# An antibody Fv against a Chitinophagaceae thioredoxin-like protein

The target was a protein from Chitinophagaceae annotated as a thiol-disulfide isomerase or thioredoxin. Its site combined helical surface with neighbouring loops, presenting acidic and aromatic side chains close together. The binder was an antibody Fv, made of a VH and a VL domain.

Target sequence: MPVIKRVFLFAAATFFAHTSQAQSEISRDGEGQKVIKGFLTRDQLASDTAFKWFSANQKDYKPYAPALQSLTAQKDSVQFLVFAGTWCHDTQFILPKFYALASAAGIPDARISTVGVDVAKKSQHNLTEVFRVENVPTIIVLKNGKEAGRVVEYGKSGMFEKDLGEIVKGK

Starting design: VH: DVQLVESGGGLVQPGGSLRLSCTVSGITVSSYTFTWVRQAPGKGLEYIGYIYSSGDTYYADSVKGRFTISKDTSKNTVYLQMNSLRAEDTAVYYCARQRGVGGGLSLWGQGTLVTVSS VL: DIQMTQSPSTLSASVGDRVTITCQSSQNLYYVPYKSWYQQKPGKAPKLLIYWGSRLQSGVPSRFSGSGSGTEFTLTISSLQPDDFATYYCAGGLFGGVPTFGQGTKLEIK

The predicted pose of the binder on its target:
């Protein structure tokens, strides 16, 4: 990977982390779903009564064992950049389970950056354009500051956990 | 206010063609998955096919090669092109919005009747 | 395509009864989100009741519930109301394929 692209990815991630305290934009979609455009934390998702789906979609979830194994083995070397729509039903299914899987693998929240997008699937600061994200949720796996791969929605296999585990494993 | 309205149904001869339209308001067709479902008189529901927000399409074996789903974002409309129609294609055809790839068919139109008869 | 086998075909019940409708899939759908239930009244489009196997659609009364995993899904109405007499369909599928409806269950007043 060119040095300029590597420096840009590092700078973008560092800039995002420093600006994660910027004010999020709150709106509603055409069906009344709460939309957060901006940085999202696990605690915000778990505590907001508009997002009851977060806790509900983790209840009784059994992390997919091969993915759990892969994430656990790589827990000290991976980071995740996640683009999500709180209004998006695929996000509402995947994001809670992703956080549950990561927690079970011993991956701290500090290694997960979650960016909320508006109904047009656009982020603050043009991050969706920079990372070429067209659909949500998208889970980008970073190793040593480089993109190792990404899972768009449910992934190629139709099981986001399976695709995620394979990317993290490095094969 | 989100609405889906089907149109273009009617009487058609076996072997003929017909294009159904699903006019969408309140949401953009480029952002969601849209699905066609049919129901023959007195029968159950049959999944015909869908078009993802990406434009990718999938079809039931019963219509594969004969039916095509498309969209026109400028008209905010989803189409079902039906070719080589047979008597067993006689049904009410519904357009529905699928909530994400994995969600259910959360919004339905009222349907349009297609009758294939000589 | 998967096969969805729904039972019973017809169910007679009284207001206040607890009723259960079952759908069997030909494949294990535990990690697959497309597992849904629909209600249809004569002359009307179907209405979504349950998605993701157990999540209640907005505006659907809490007497409806969905459960199950793997190859079996169940729709339960805890206390049947007059408005609940209708035909019910399950649907399930895999990504990359076309989802399949069950053949339907007509719920009739006894």
């Amino acid at each position: 990977m060119p040095v300029i692209k590597r420096v840009f990815l590092f700078a973008a991630a560092t800039f995002f982390a420093h600006t994660s305290q910027a004010q999020s934009e709150i709106s509603r979609d055409g069906e009344g779903q709460k939309v957060i455009k901006g940085f999202l934390t696990r605690d915000q998702l778990a505590s907001d009564t508009a997002f009851k789906w977060f806790s509900a979609n983790q209840k009784d979830y059994k992390p997919y064992a091969p993915a759990l194994q892969s994430l656990t083995a790589q827990k000290d070397s991976v980071q995740f950049l996640v683009f999500a729509g709180t209004w998006c039903h695929d996000t509402q299914f995947i994001l809670p389970k992703f956080y549950a899987l990561a927690s079970a693998a011993g991956i701290p929240d500090a290694r997960i950056s979650t960016v909320g997008v508006d109904v047009a699937k656009k982020s603050q600061h043009n991050l969706t354009e920079v990372f070429r994200v067209e659909n949500v949720p998208t889970i980008i796996v970073l190793k040593n500051g480089k993109e190792a791969g990404r899972v768009v929605e449910y992934g190629k296999s139709g099981m986001f956990e399976k695709d995620l585990g394979e990317i993290v494993k490095g094969k | 206010d989100v609405q889906l309205v089907e149109s273009g149904g009617g009487l058609v001869q076996p072997g003929g063609s017909l294009r159904l339209s699903c006019t969408v308001s309140g949401i953009t067709v480029s952002s969601y998955t849209f699905t066609w479902v049919r129901q023959a008189p007195g029968k159950g529901l049959e999944y015909i096919g869908y078009i993802y927000s990406s434009g990718d399409t999938y079809y039931a074996d019963s219509v594969k090669g004969r039916f095509t789903i498309s969209k026109d974002t400028s008209k905010n409309t989803v189409y079902l092109q039906m070719n080589s129609l047979r008597a067993e294609d006689t049904a009410v055809y519904y357009c529905a919005r699928q909530r994400g790839v994995g969600g259910g068919l959360s919004l339905w139109g009222q349907g349009t009747l297609v009758t294939v008869s000589s | 395509d998967i096969q969805m086998t729904q039972s019973p075909s017809t169910l007679s019940a009284s207001v206040g009864d607890r009723v259960t409708i079952t759908c069997q899939s030909s494949q294990n759908l535990y990690y697959v989100p497309y597992k849904s239930w629909y209600q249809q009244k004569p002359g009307k489009a179907p209405k979504l009741l349950i998605y993701w196997g157990s999540r209640l659609q907005s505006g659907v009364p809490s007497r409806f519930s969905g459960s199950g995993s793997g190859t079996e899904f169940t729709l339960t109405i805890s206390s049947l109301q007059p408005d609940d007499f209708a035909t019910y369909y399950c649907a399930g599928g895999l990504f990359g394929g076309v989802p399949t409806f069950g053949q339907g269950t007509k719920l009739e007043i006894k």

All structures and binding effects described here were computed, and none was measured. Numbering runs sequentially along each chain rather than following an antibody scheme. Binder residues carry the prefix VH or VL, and unprefixed residues belong to the target.

In the starting model, CDR-H3 supplied most of the polar contacts. VH Arg97 and VH Arg99 formed salt bridges with Glu31, while VH Val101 and VH Gly102 made backbone hydrogen bonds to Asp90. The light chain contributed mainly ring contacts, with VL Trp52 lying against Asn57, His89, Gln92 and Phe93. Each candidate was built on the best design so far, called the reference, and compared with it.

## Candidate 1: VL Y30D/Y51H

The predicted outcome of VL Y30D/Y51H for engagement of the target was a large loss. VL Tyr30, in CDR-L1, had rested against Lys62, and the framework residue VL Tyr51 against His89. Neither new side chain kept a stable contact. Aspartate might in principle have paired with the lysine, but it is short and costly to remove from water, while histidine offers a smaller, more polar ring than tyrosine. The loss could not be divided between the replacements, and both were discarded.

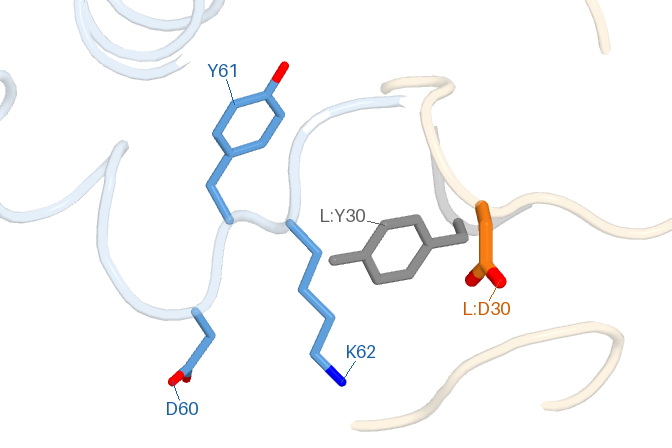
VL Y30D beside target Asp60, Tyr61 and Lys62, with the old side chain in gray, the new one in orange and target residues in blue. Each close-up shows one of several predicted models, with close polar atoms joined by dashes; a bond that most other predictions lack is treated as absent in the text.

## Candidate 2: VH G100S

With VH G100S, binding was expected to fall far below that of the reference. VH Gly100, in CDR-H3, had only grazed Asp90, yet the serine variant could not be placed reliably on the target. Glycine can adopt backbone angles that are unfavorable for other residues, so it may have shaped the loop for its contacting neighbours. The glycine was retained.

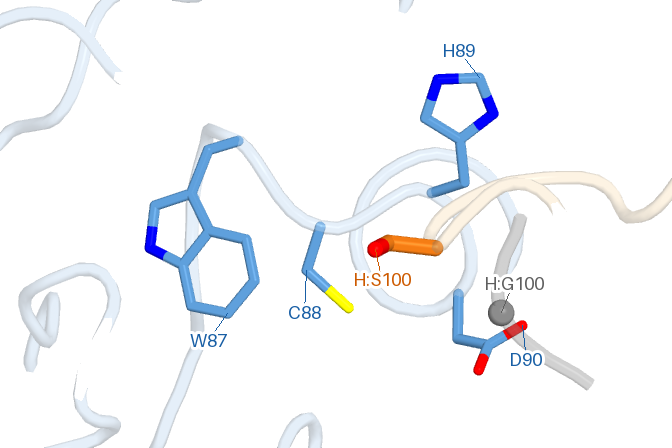
VH G100S, laid onto the earlier design's pose, near target Trp87, Cys88, His89 and Asp90.

## Candidate 3: VL Y31E

Following VL Y31E, the target was predicted to be bound much less well than by the reference. VL Tyr31, in CDR-L1, had hydrogen-bonded to the backbone of Lys62 and lain against Tyr64 and Met159. With glutamate, no dependable model of the complex emerged. Exchanging a ring for a negative charge probably removed useful nonpolar surface, and nearby Glu161 may have repelled the carboxylate. The tyrosine stayed.

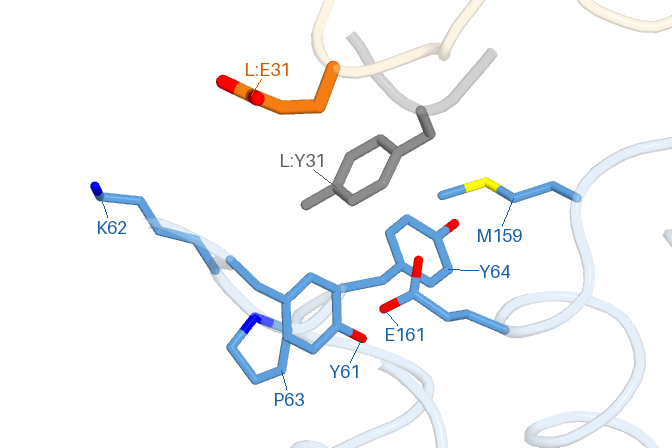
VL Y31E among target Tyr61, Lys62, Tyr64, Met159 and Glu161.

## Candidate 4: VL P33V

When VL P33V was applied, the predicted strength of binding remained about the same. Valine met Phe93 and Tyr154 just as the CDR-L1 proline had, which is reasonable for another compact nonpolar residue. Around it, VL Tyr31 left Lys62 and Tyr64 for Phe93 and Tyr154, VL Tyr30 reached Met159, and VL Trp52 lost Gln92. These exchanges apparently balanced, and the replacement was not adopted.

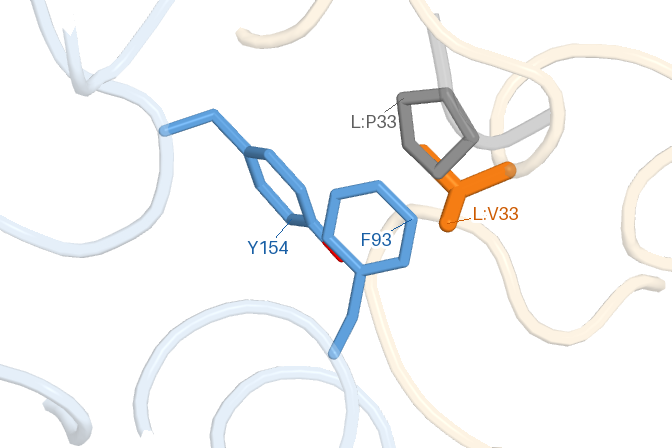
VL P33V beside target Phe93 and Tyr154.

## Candidate 5: VH G100S/G104P and VL F95Y

For VH G100S/G104P with VL F95Y, the computed outcome was a severe loss of engagement. In the reference, VH Gly100 had brushed Asp90, VH Gly104 had no lasting contact, and VL Phe95 in CDR-L3 had rested on Gly158. The variant had no trustworthy binding geometry. Since VH G100S had been comparably damaging alone, the result said little about the proline or the tyrosine. The reference was unchanged.

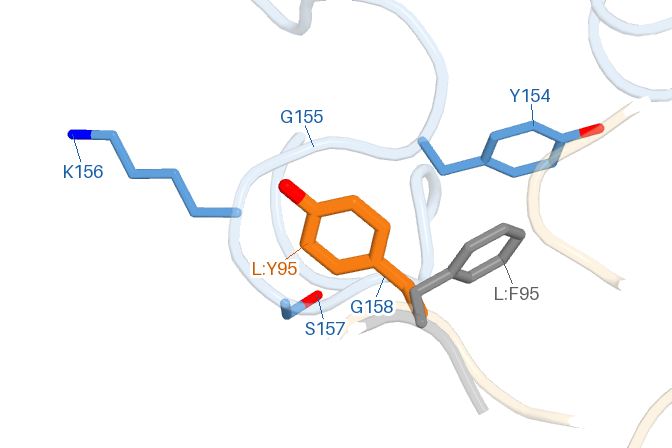
VL F95Y, laid onto the earlier design's pose, beside the target stretch from Tyr154 to Gly158.

## Candidate 6: VL P33W/R55N

Once VL P33W/R55N was introduced, binding was expected to decrease sharply relative to the reference. VL Pro33 had sat against Phe93 and Tyr154, and VL Arg55, in CDR-L2, against Trp53. The variant's position on the target was too uncertain for new contacts to be assigned. Tryptophan may have overfilled a space that accepted proline and valine, although shortening the arginine could also have contributed. Neither replacement was kept.

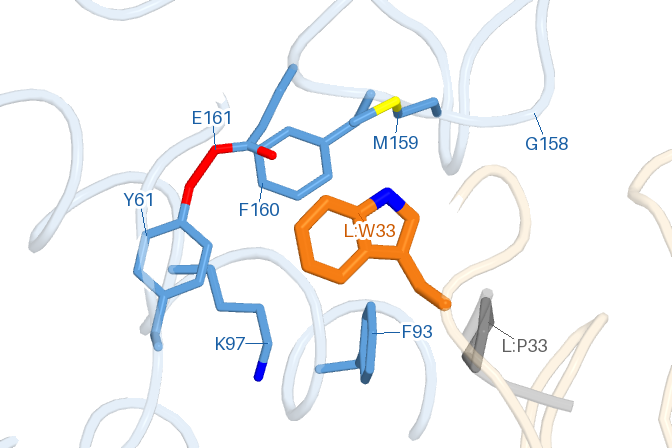
VL P33W near target Tyr61, Phe93, Met159, Phe160 and Glu161.

## Candidate 7: VH Y52R/V101I and VL F95Y

After VH Y52R/V101I and VL F95Y, the target was predicted to be bound better than by the reference. VH Tyr52, in CDR-H2, had made no consistent contact, whereas arginine formed a salt bridge with Glu153. VL Phe95 had met only Gly158, but tyrosine also lay along Glu153 and Tyr154 and hydrogen-bonded to Glu153. A long cation and a hydroxyl donor both suit a carboxylate, so engaging this glutamate was a plausible source of the gain.

VH Ile101 preserved the valine's backbone hydrogen bond to Asp90, though not its contact with Tyr154. VH Arg99 gave up a hydrogen bond to His89 and settled against Glu31 and Gln33. No single replacement could be credited, and all three passed into the new reference.

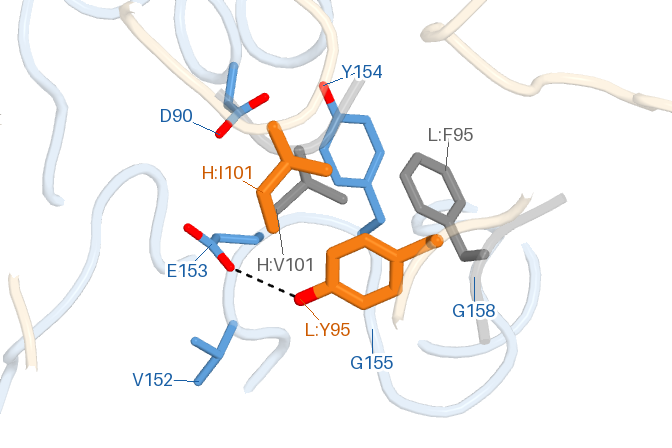
VL F95Y and VH V101I with target Asp90, Glu153, Tyr154 and Gly158.

## Candidate 8: VL Y30F

With VL Y30F applied, the hold on the target was expected to persist essentially unchanged. VL Tyr30 lay against Met159 in this reference, while phenylalanine found no regular partner, and VH Arg99 lost its close packing with Glu31. The hydroxyl and the Met159 contact therefore seemed to contribute little. Tyrosine remained in place.

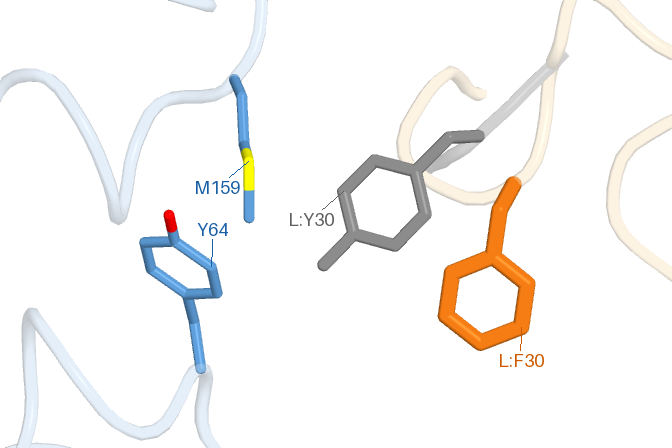
VL Y30F near target Tyr64 and Met159.

## Candidate 9: VH G100H

The modelled outcome of VH G100H for engagement was a loss. Glycine had skimmed His89 and Asp90, and the much larger histidine managed only a marginal contact with Asp90. VL Tyr31 gained a hydrogen bond to Glu161, but VH Arg99 parted from Gln33, VL Tyr51 from His89 and VL Trp52 from Asn57. The disturbance thus appeared to spread into the light chain, with little return from the added ring. The candidate was set aside.

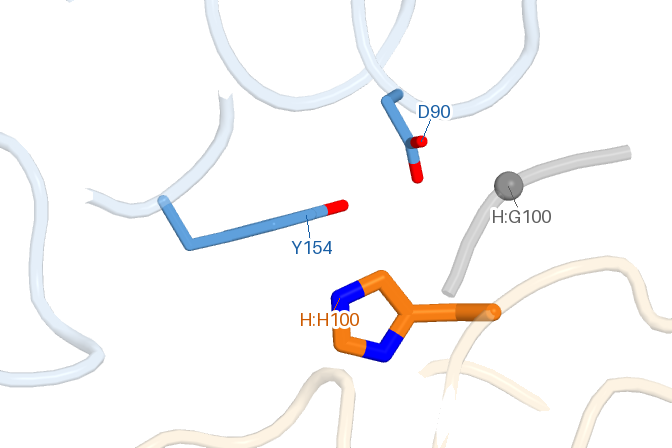
VH G100H near target Asp90 and Tyr154, with the old binder laid onto the new pose.

## Candidate 10: VH S31N and VL P33G

With VH S31N and VL P33G together, binding was expected to increase relative to the reference. In CDR-H1, asparagine kept the serine's contact with Val119 but lost the hydrogen bond to its backbone. VL Gly33 scarcely reached Phe93, whereas proline had met both Phe93 and Tyr154.

The new contacts arose elsewhere in CDR-L1. VL Val32 took over Phe93, VL Tyr34 came against Tyr154, and VL Tyr31 hydrogen-bonded to Glu161. Removing the proline ring may have let the loop settle more closely, although neither replacement was tested alone. Both were carried forward.

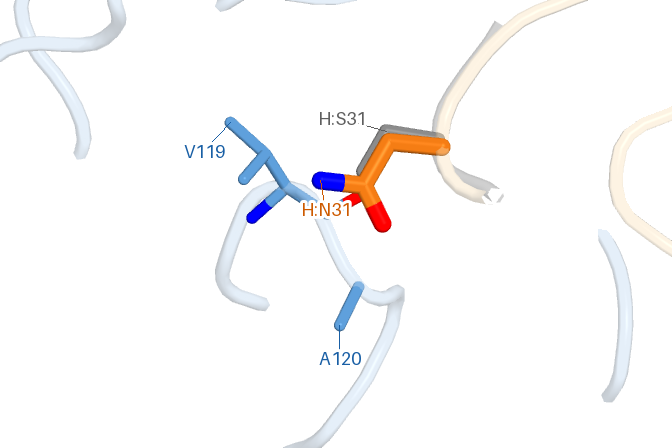
VH S31N beside target Val119 and Ala120.

## Candidate 11: VH G100S

Following VH G100S in this background, the target was predicted to be bound far more weakly than by the reference. Where glycine had made only glancing contact, serine pressed against His89 and Asp90 and hydrogen-bonded to Asp90. VH Arg99 also regained its hydrogen bond to His89, while VH Val2 lost Glu31 and VL Tyr34 lost Tyr154. These exchanges did not readily account for so large a decline, which may instead have reflected backbone strain. The serine was not adopted.

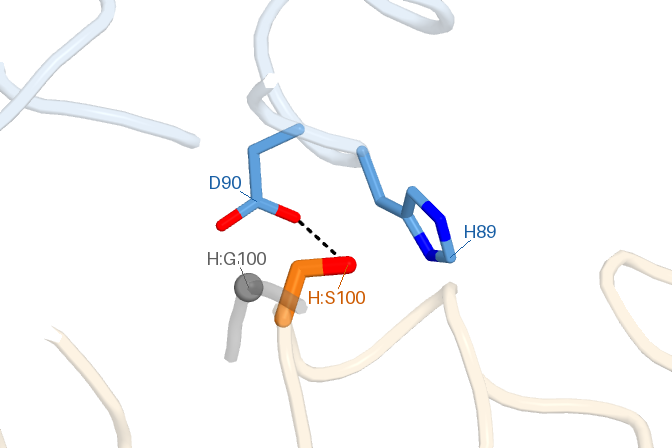
VH G100S beside target His89 and Asp90.

## Candidate 12: VH S53P and VL Y95F

When VH S53P and VL Y95F were applied, the modelled interaction weakened. VH Ser53, in CDR-H2, had hydrogen-bonded to Lys121, which proline only brushed. VL Phe95 stayed against Glu153 and Tyr154 but lacked the tyrosine's hydrogen bond to Glu153 and its contacts with Gly155 and Gly158. Elsewhere, VL Val32 left Phe93 and VH Arg99 gained a hydrogen bond to His89. Each replacement removed a hydroxyl from a charged partner, so either or both could have caused the loss. The reference stood.

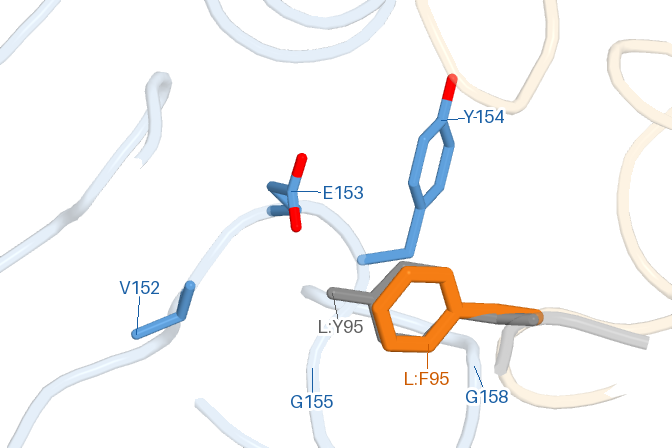
VL Y95F beside target Glu153, Tyr154, Gly155 and Gly158.

## Candidate 13: VH G100A

The computed outcome of VH G100A was a large loss of engagement. Alanine bore against His89, where glycine had only skirted His89 and Asp90, and the binder shifted on the target. VH Ser53 lost its hydrogen bond to Lys121 and VH Arg99 its salt bridge with Asp29. VH Asn31 traded packing against Val119 for a hydrogen bond to its backbone and a contact with Trp87, while VH Ile27 reached Glu31.

Because a methyl group fared worse than the histidine ring had earlier, bulk alone was a poor explanation. A need for glycine's backbone freedom fitted all the variants better, and glycine was kept.

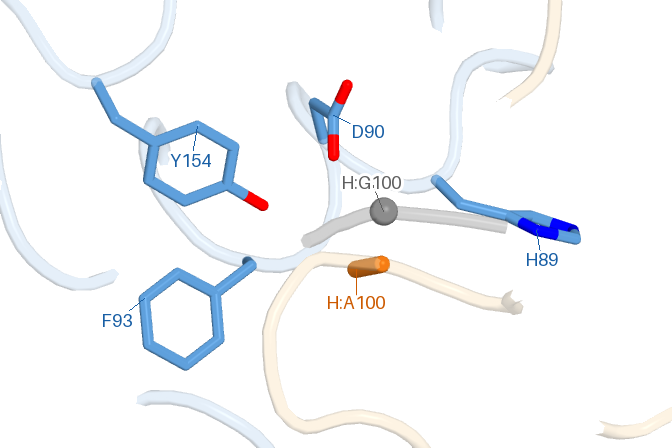
VH G100A near target His89, Asp90, Phe93 and Tyr154, with the old binder laid onto the new pose.

## Candidate 14: VH G102F

Once VH G102F was made, binding was expected to rise above that of the reference. The CDR-H3 glycine had made a backbone hydrogen bond to Asp90, and phenylalanine exchanged this for contact with Tyr154. VH Ile101 came against Asp90, VH Ile27 met Gly30, and VH Tyr32 hydrogen-bonded to Asp29. Meanwhile VH Arg99 lost its salt bridges with Asp29 and Glu31 and its contact with Gln33.

Covering an aromatic surface with another ring, together with these adjustments, apparently outweighed the lost polar contacts. Salt bridges can yield little net benefit when water competes for both partners. This candidate became the reference.

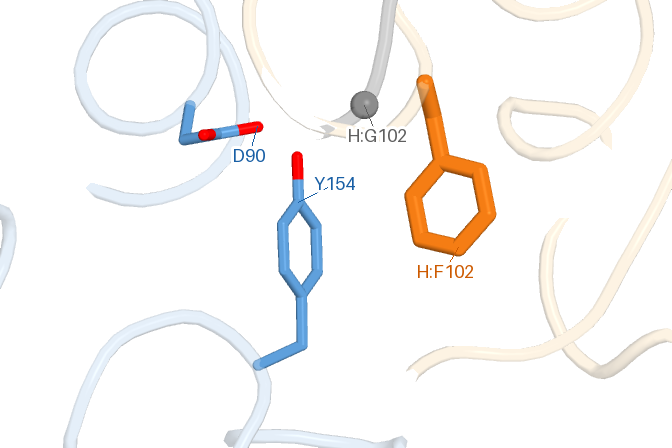
VH G102F beside target Asp90 and Tyr154.

## Candidate 15: VH G100S

After VH G100S was added to the design bearing VH Phe102, the target was predicted to be bound much worse than by the reference. Serine again turned glycine's faint contacts with His89 and Asp90 into close ones and hydrogen-bonded to Asp90. The contacts did not explain the decline, but it agreed with the inferred backbone requirement. The replacement was rejected.

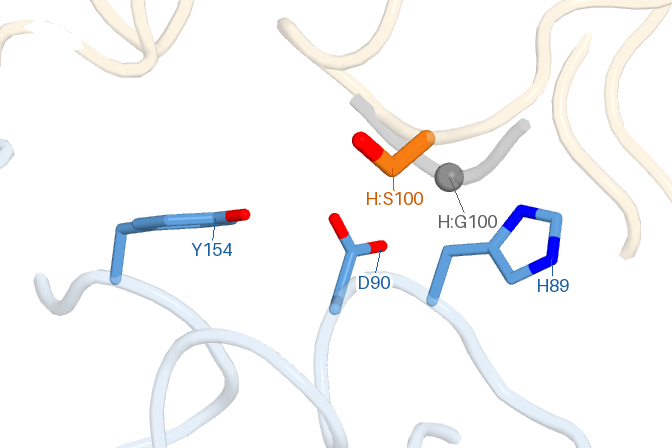
VH G100S with target His89, Asp90 and Tyr154.

## The resulting design

The best design overall was candidate 14, carrying VH S31N/Y52R/V101I/G102F and VL P33G/F95Y. It was predicted to bind far better than the starting Fv, and its interface was modelled with confidence.

Final design: VH: DVQLVESGGGLVQPGGSLRLSCTVSGITVSNYTFTWVRQAPGKGLEYIGYIRSSGDTYYADSVKGRFTISKDTSKNTVYLQMNSLRAEDTAVYYCARQRGIFGGLSLWGQGTLVTVSS VL: DIQMTQSPSTLSASVGDRVTITCQSSQNLYYVGYKSWYQQKPGKAPKLLIYWGSRLQSGVPSRFSGSGSGTEFTLTISSLQPDDFATYYCAGGLYGGVPTFGQGTKLEIK

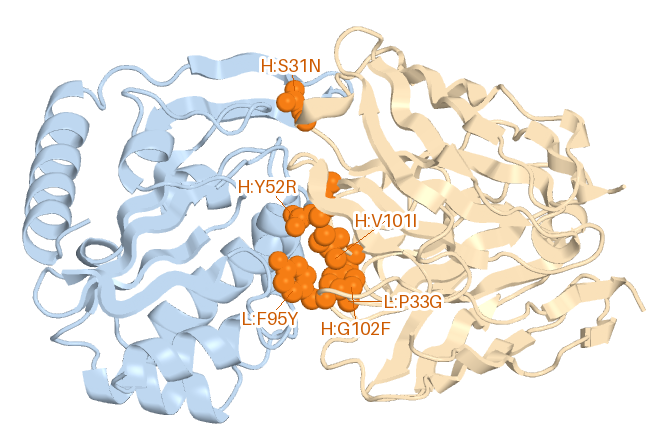
The whole final complex, with the target in pale blue, the binder in pale orange and side chains that differ from the start as orange spheres.

## What the target wanted from a binder

The predictions favored nonpolar and aromatic cover for Tyr154, supplied by VH Ile101, VH Phe102, VL Tyr34 and VL Tyr95. Of these, only the phenylalanine was isolated as a gain. They also favored tyrosine at VL 31, which finally lay against Phe93, Met159 and Phe160 and hydrogen-bonded to Glu161. VL Trp52 covered Asn57, His89, Gln92 and Phe93, although it was never varied.

The charged residues of the site were met by complementary partners. Glu153 took an arginine at VH 52 and a tyrosine hydroxyl at VL 95, and Lys121 took a serine at VH 53, with the evidence for each coming from combined replacements. VH Arg97 paired with Glu31, and VH Ile101 kept its backbone hydrogen bond to Asp90.

The firmest predicted preference was for glycine at VH 100, where serine, alanine and histidine all did worse, even when they added contacts. A small residue seemed best at VL 33, while VL 30 accepted either tyrosine or phenylalanine. The predictions argued against glutamate at VL 31 and against the pairs VL Y30D/Y51H and VL P33W/R55N. They favored rings over the target's aromatic surface and donors at its carboxylates, provided the loops had the freedom to place them.